The target is a DUF1893 domain-containing protein from Fusobacterium, possibly a single domain of it, and the binder is a 92-residue minibinder.

Target sequence: MNNIMRIKKIFLENRNVNIMILKNNEIVYYSNEKGIFSMYNLYKNNKNILNNAVIADKIVGRAIAIIAIASKVRGIYAKIISKNAYDLLVKNNIKVEYQKKVLSILNHNGSDKCPVEKLAENIGSADALILLLDKFLKGR

Starting binder: RLEKDSDNGAVRYRYRDPDGRRLRVLEPQNRSQRNSSYRRRRRRRYDYLFFFRDRDGATRPVEVTMSQRDLERLLRRRRFEEILRELERRQR

Folding the sequences together gives this model.
């Protein structure tokens, strides 16, 4: 069983979990909070967890894709992935599987793009994205 | 023997017996829990994930909510089978 299929099975069996990270055939990280918090914190403070890892996440947008690419993530399973994130990951040779692909990820009431998606819309580098996220995520 | 992992991710405890059976206990990495004092963190309840591995490979993880103090008591001086039985009881 490849690592994406392995993490997918575990991830779907644990519905409270929003993000899991598999490395060296073991789950080494999980959080019950949105995956962007985990990816942001890991990129800043402990990138070693992300290098060559496989990630399962409920909602994958462009921000997570940018961080994953910069961190040399090997593969991603997403329940929901945006078209933008999918295309970016595939272009960068990261293996991607998903349950549902959507045009864009919306905010909680569906009226507009998710705020993180809007921040990441025109960003191509993880370092630039992190600077914007410092302001946006620090208070939460 | 159980070892506490104080660094680098969600893994808090590892257990390995002579027959190659393994138990790993993961704590959720949630931001809301980082500002608590040591004593409050020990009493705070977390959704721990227990990963069992035998010679045939990994089994389905078991999720059980308990405090860190209760987790340490559960893992202390108990054999692998006793830990499994207690976790099965708490799932119900």
């Amino acid at each position: 069983m490849n690592n994406i299929m392995r993490i997918k099975k575990i991830f779907l069996e644990n519905r409270n979990v929003n993000i899991m990270i598999l490395k060296n055939n073991e789950i080494v990280y999980y959080s019950n909070e949105k995956g962007i918090f985990s990816m942001y914190n890991l990129y800043k403070n402990n990138k070693n967890i992300l290098n060559n890892a496989v990630i399962a996440d409920k909602i994958v947008g462009r921000a997570i894709a940018i961080i994953a690419i910069a961190s040399k993530v090997r593969g991603i399973y997403a329940k929901i992935i945006s078209k933008n994130a999918y295309d970016l990951l595939v272009k960068n040779n990261i293996k991607v599987e998903y349950q549902k692909k959507v045009l864009s990820i919306l905010n909680h009431n569906g009226s507009d793009k998710c705020p993180v998606e809007k921040l990441a819309e025109n960003i191509g580098s993880a370092d630039a994205l992190i600077l914007l996220l410092d302001k946006f995520l620090k208070g939460r | 023997r159980l070892e506490k992992d104080s660094d680098n991710g969600a893994v808090r405890y590892r257990y390995r017996d002579p027959d190659g059976r393994r138990l790993r206990v993961l704590e959720p990495q949630n931001r809301s829990q980082r500002n608590s004092s040591y004593r409050r963190r020990r009493r705070r309840r977390y959704d721990y994930l227990f990963f069992f591995r035998d010679r045939d490979g990994a089994t389905r993880p078991v999720e059980v909510t308990m405090s860190q103090r209760d987790l340490e008591r559960l893992l202390r001086r108990r054999r692998f089978e006793e830990i499994l039985r207690e976790l099965e009881r708490r799932q119900r």

The site centers on a target strand running from Glu26 to Ser31, with adjoining loops and helices that carry Ile10 and Phe37. Every structure and outcome here is a model's prediction, untested by experiment. All mutations are in the binder, and each variant is built on, and compared with, the best design so far.

## Leucine 26

What does L26V do, given that the binder's Leu26 rests against target Ile27 and Tyr30? The variant underperforms the starting design in silico and cannot be placed reliably on the target. Valine is shorter and branches next to the backbone, so it probably fills this space less well.

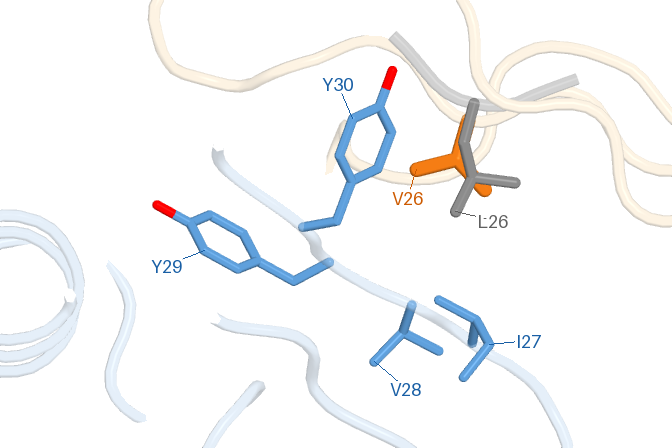
L26V beside target Ile27 to Tyr30, with the old side chain gray, the new one orange and target residues blue. These views use one predicted model apiece and draw its polar contacts as dashes; the text follows the consensus of the predictions, so the two can differ.

## Loop positions 28 and 29

How do P28Q and Q29A fare together? Binder Pro28 lies against target Tyr30, while Gln29 touches target Tyr29 and hydrogen-bonds through its backbone to Tyr30 and Ser31.

This pair outperforms the start in silico and is carried forward. Gln28 extends to target Ser31 and Asn32, bonding to the latter's backbone, though binder Asn30 loses its bonds to both. Ala29 keeps the old contacts, and binder Glu63 gains a hydrogen bond to target Tyr30. Glutamine's polar reach may help, but neither mutation is tested alone.

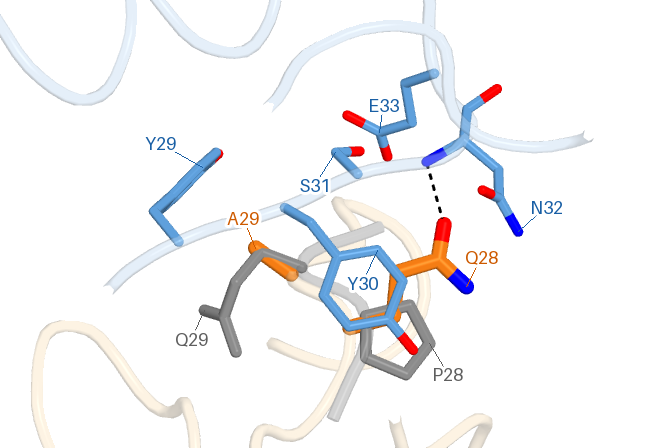
P28Q and Q29A with target Tyr29 to Glu33.

## Positions 1, 7 and 26

What comes of combining R1M, D7E and L26V? Binder Arg1 has no lasting target contact, Asp7 grazes target Asn46 and Ile49, and Leu26 now lies along target Ile27 to Tyr30.

In silico the variant underperforms by a wide margin, with no dependable binding position. Leu26 has the most contact to lose, making L26V the leading suspect.

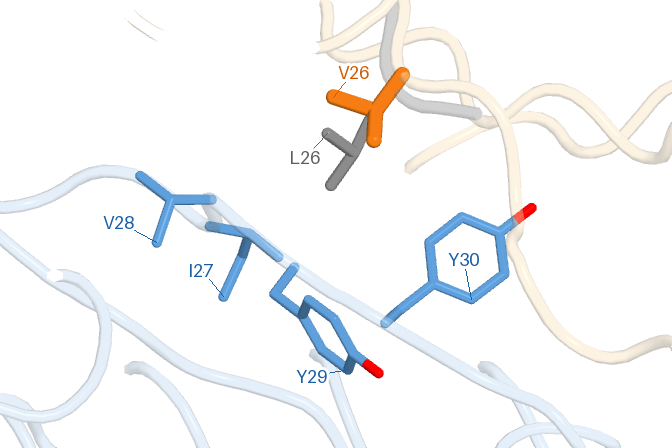
L26V overlaid on the earlier design's pose, beside target Ile27 to Tyr30.

## Leucine 26 alone

And L26V by itself, with Leu26 spanning that same stretch of target strand? It greatly underperforms in silico, again leaving the placement uncertain. This mutation is therefore enough to cause a large setback, presumably because valine lacks leucine's reach.

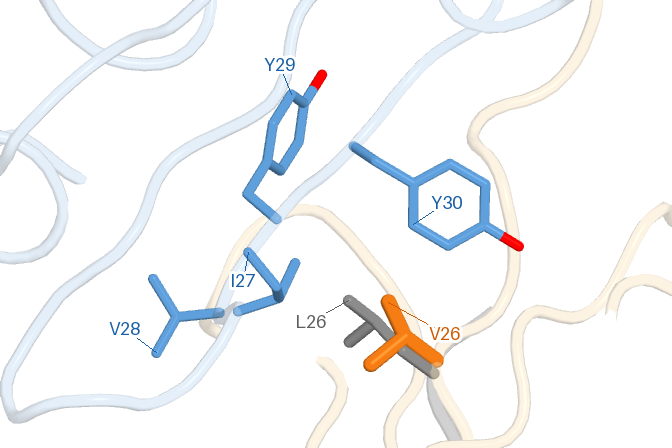
L26V with target Ile27, Val28, Tyr29 and Tyr30.

## Phenylalanine 51

What happens with F51V, where the binder's Phe51 leans on target Ile27? The variant underperforms badly in silico, and no convincing complex emerges. Replacing a large ring with a small side chain may remove support that this version of the interface depends on.

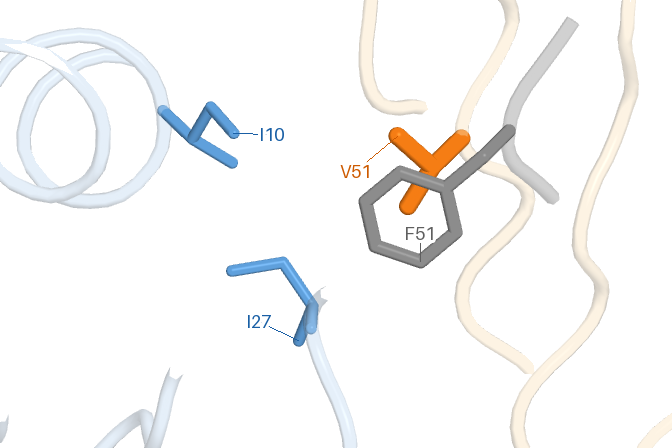
F51V near target Ile10 and Ile27.

## Positions 22, 51 and 60

How does the binder respond to R22M, F51I and R60L? Its Arg22 makes no consistent contact, Phe51 meets target Ile27, and Arg60 lies against target Glu13.

The combination heavily underperforms in silico and finds no reliable fit. Losing the ring could matter again, as could losing a positive charge beside Glu13, but the effects cannot be separated.

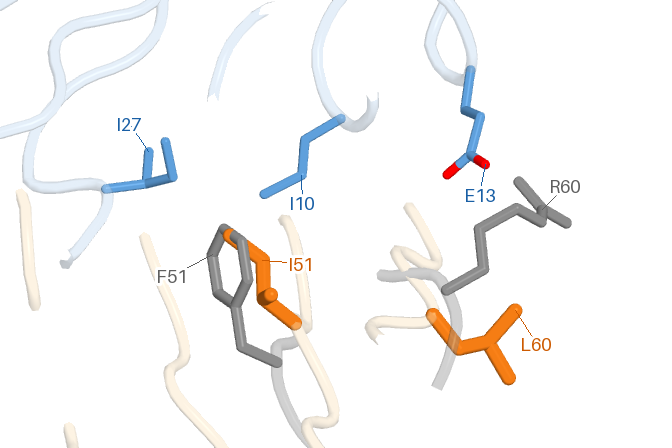
F51I and R60L near target Ile10, Glu13 and Ile27.

## Positions 30, 34 and 59

What about N30T, R34L and T59D? Binder Asn30 brushes target Glu33, Arg34 brushes target Asn41, and Thr59 has no regular partner.

Together they outperform the best design so far in silico, and all three stay. Leu34 settles against target Asn41, Asp59 lightly touches target Ile10, and Thr30 remains marginal. A snugger fit from leucine, which is less flexible than arginine, is plausible, though the credit belongs to the set.

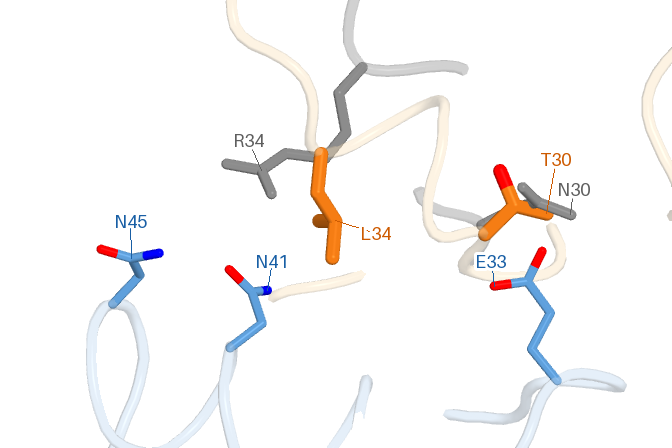
R34L and N30T with target Glu33, Asn41 and Asn45.

## Leucine 49

What is the effect of L49R, at a binder leucine that sits against target Tyr30? The result is a variant that severely underperforms in silico and has no trustworthy docking position. Leucine offers a nonpolar surface to the tyrosine ring, whereas arginine probably brings too much length and a charge that is costly to bury.

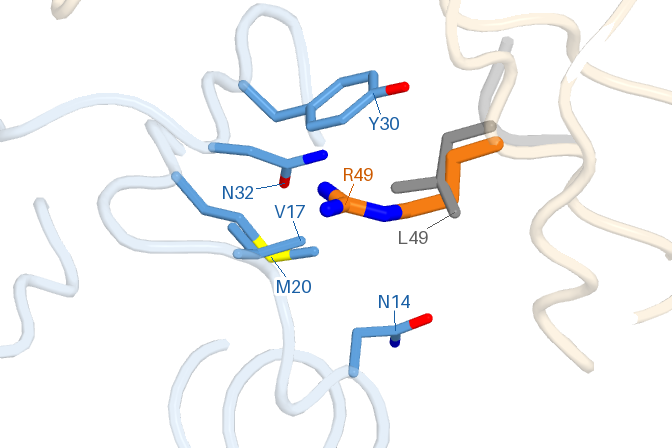
L49R overlaid on the earlier design's pose, near target Asn14, Val17, Met20, Tyr30 and Asn32.

## Tyrosine 48

How does Y48I fare, when binder Tyr48 only skims target Tyr30? It underperforms sharply in silico, with no clear placement. So light a contact does not explain this; the tyrosine may instead support the binder's own fold.

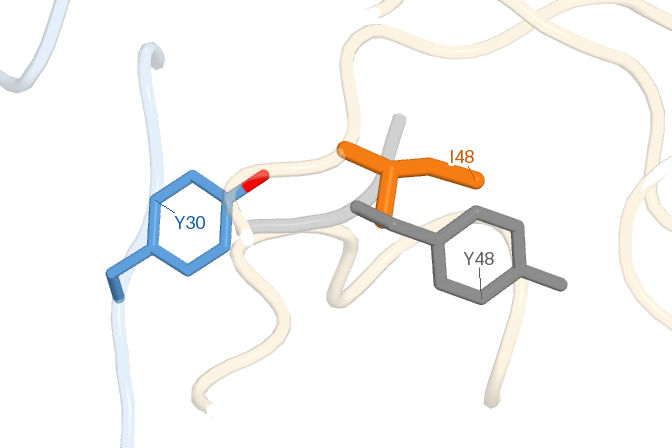
Y48I overlaid on the earlier design's pose, beside target Tyr30.

## Positions 40 and 71

What follows from R40E and L71A, at binder loop and helix residues with no persistent target contact? The pair underperforms greatly in silico, and the model cannot settle on a complex. Interface contacts offer no explanation, although a reversed charge or a smaller helix side chain could disturb the binder itself.

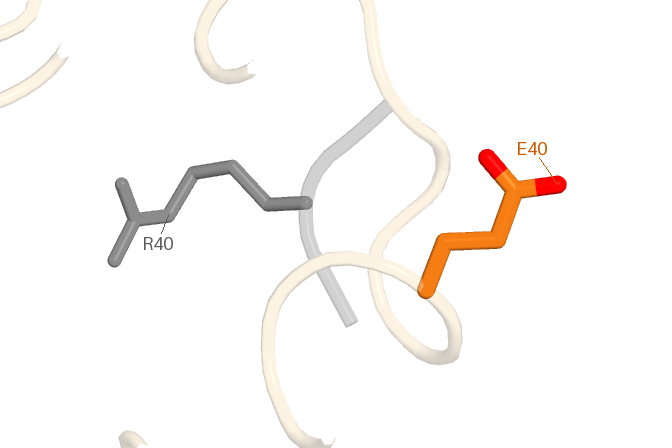
R40E overlaid on the earlier design's pose, with no target residue close enough to draw.

## Positions 29 and 48

What do A29D and Y48F do? Binder Ala29 touches target Tyr29 and makes backbone hydrogen bonds to Tyr30 and Ser31, while Tyr48 is just within reach of target Tyr30.

This variant, too, underperforms by far in silico and lacks a credible binding position. Where neutral glutamine and alanine both fit, aspartate may place a charge too near the paired backbones. The lost hydroxyl at position 48 could also contribute.

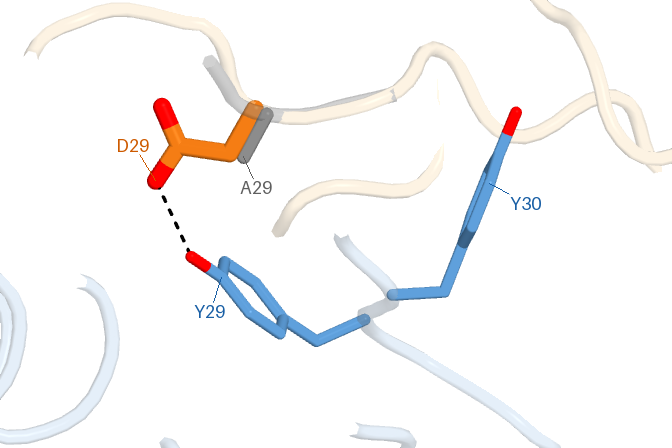
A29D beside target Tyr29 and Tyr30.

## Arginines 24 and 53

How do R24N and R53A play out? Binder Arg24 lies against target Glu26 and hydrogen-bonds to the backbone of Ile27, while Arg53 has no stable contact at this stage.

In silico the pair strongly underperforms, and its placement is unresolved. Asparagine is probably too short to replace Arg24 and has no charge to complement Glu26, though R53A may share the blame.

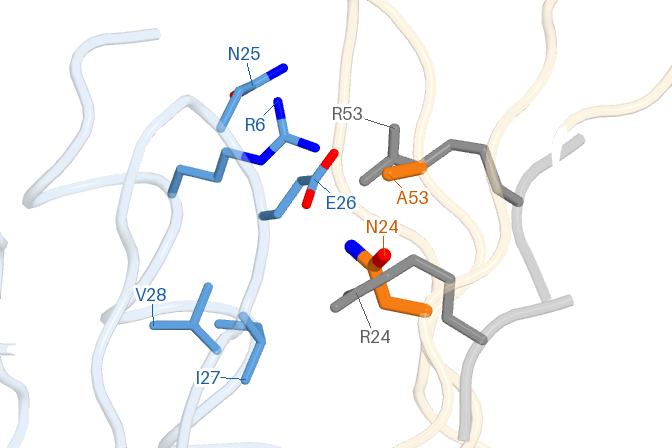
R24N and R53A with target Arg6 and Asn25 to Val28.

## Positions 14 and 51

What changes with R14N and F51L? Binder Arg14 makes only glancing contact with target Glu26, and Phe51 rests on target Ile27.

The variant outperforms in silico and becomes the best design so far. Leu51 keeps the Ile27 contact, while Asn14 has no regular partner. Binder Arg22 now meets target Glu26, Arg31 meets target Glu33, and the Leu49 backbone bonds to target Tyr30, although binder Glu63 loses its bond there. A ring at 51 is thus dispensable here, and the gain may come from neighbors resettling after either mutation.

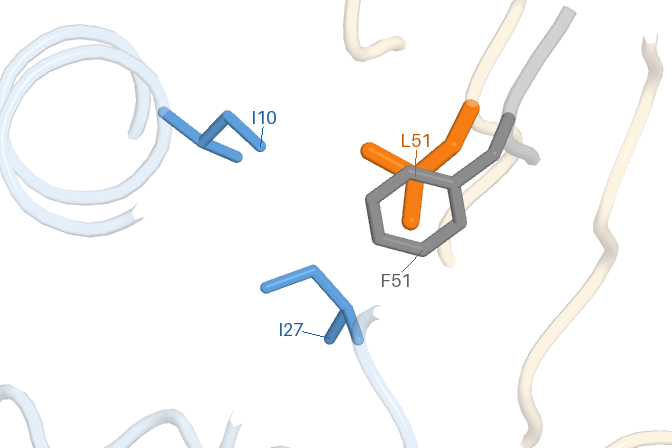
F51L near target Ile10 and Ile27.

## Positions 22, 27 and 53

What results from R22G, E27R and R53H? Binder Arg22 and Arg53 now both form salt bridges with target Glu26. Arg53 also bonds to the backbone of target Asn25 and sits near the like-charged Arg6, while binder Glu27 grazes target Tyr30.

The trio underperforms by a large margin in silico. Gly22 loses contact, His53 merely brushes target Arg6, and Arg27 stays peripheral. Binder Glu63 regains its bond to target Tyr30, but binder Gly57 loses one to Arg6. Removing the salt bridges to Glu26 is the likeliest cause.

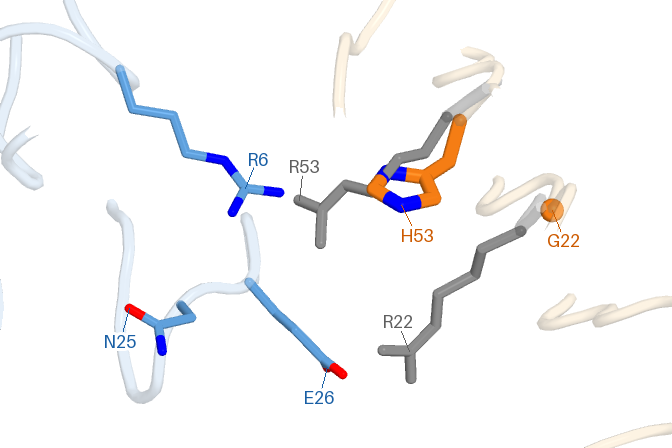
R53H and R22G with target Arg6, Asn25 and Glu26.

## Positions 10, 24 and 48

How do A10L, R24H and Y48V fare? Binder Ala10 lightly touches target Val28, Arg24 pairs with target Glu26 and bonds to the Ile27 backbone, and the Tyr48 backbone bonds to target Tyr30.

The variant underperforms drastically in silico, without a well-defined complex. Histidine, shorter and mostly neutral, is unlikely to stand in for arginine, but the other mutations may also hurt.

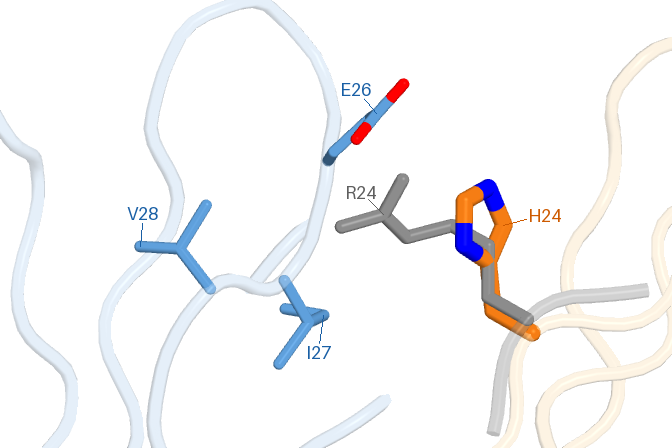
R24H beside target Glu26, Ile27 and Val28.

## Positions 24, 26 and 48

What about R24Q, L26F and Y48Q? Binder Arg24 holds target Glu26 and Ile27, Leu26 lines target Ile27 to Tyr30, and Tyr48 makes its backbone bond to Tyr30.

Here the design markedly underperforms in silico and cannot be positioned with confidence. Glutamine cannot form Arg24's salt bridge, and phenylalanine may crowd a space suited to leucine. No single mutation can be held responsible.

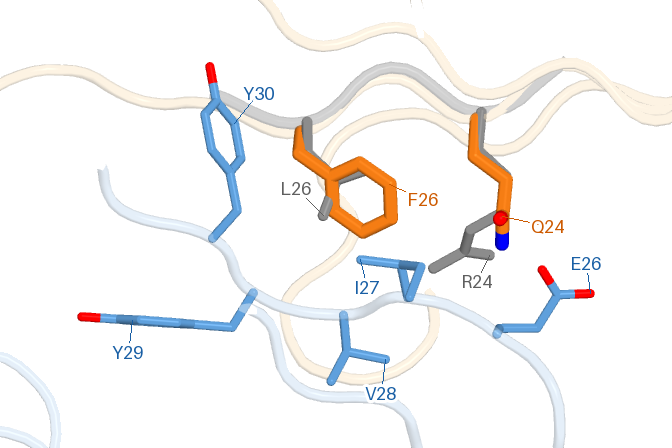
L26F and R24Q overlaid on the earlier design's pose, with target Glu26 to Tyr30.

## Leucine 51

What does L51V do, with binder Leu51 lying against target Ile27? It outperforms the best design so far in silico and is kept. Val51 only skims target Ile10 and Ile27, but binder Arg53 now rests against target Arg6, and binder Glu63 bonds to target Tyr30 again.

Valine here was a large setback earlier, before the mutations at 14, 30, 34 and 59. Its effect seems to depend on context: with other contacts in place, a smaller side chain may let neighbors settle closer.

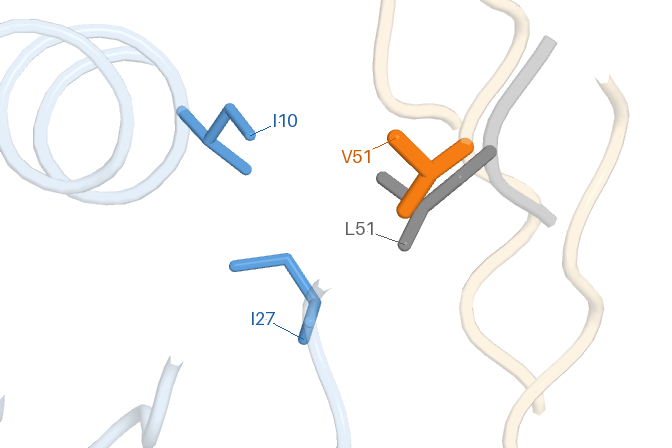
L51V near target Ile10 and Ile27.

## What the target favors

The overall best design carries R14N, P28Q, Q29A, N30T, R34L, F51V and T59D. It far outperforms the start in silico, with a confidently predicted interface.

Final binder: RLEKDSDNGAVRYNYRDPDGRRLRVLEQATRSQLNSSYRRRRRRRYDYLFVFRDRDGADRPVEVTMSQRDLERLLRRRRFEEILRELERRQR

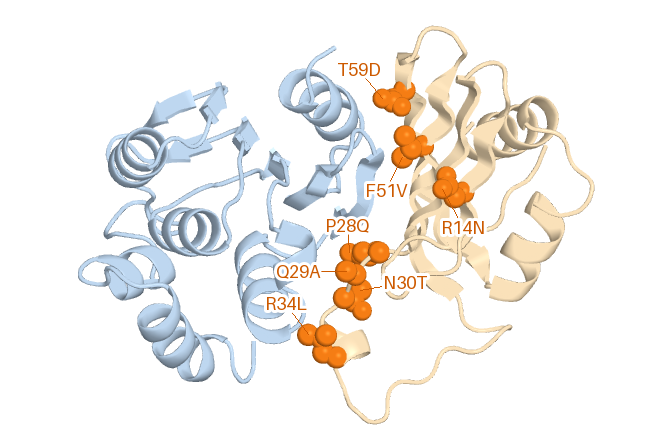
The final complex, with the target pale blue, the binder pale orange and side chains that differ from the start as orange spheres.

The predictions favor a binder that follows the target's strand, with leucines at 26 and 49 against target Tyr30, a neutral residue at 29 making backbone bonds, and glutamine at 28 reaching target Asn32. Around target Glu26 they favor long, positive side chains: binder Arg22, Arg24 and Arg53. At the edges, binder Arg31 meets target Glu33 and Phe37, Leu34 meets Asn41, Pro61 meets Ile10, and Asp59 forms a salt bridge with Arg6.

The predictions argue against valine at 26, arginine at 49 and isoleucine in place of Tyr48. Less directly, they disfavor aspartate at 29 and removing the arginines around target Glu26. Position 51 is nonpolar throughout, but its preferred size depends on the rest of the design.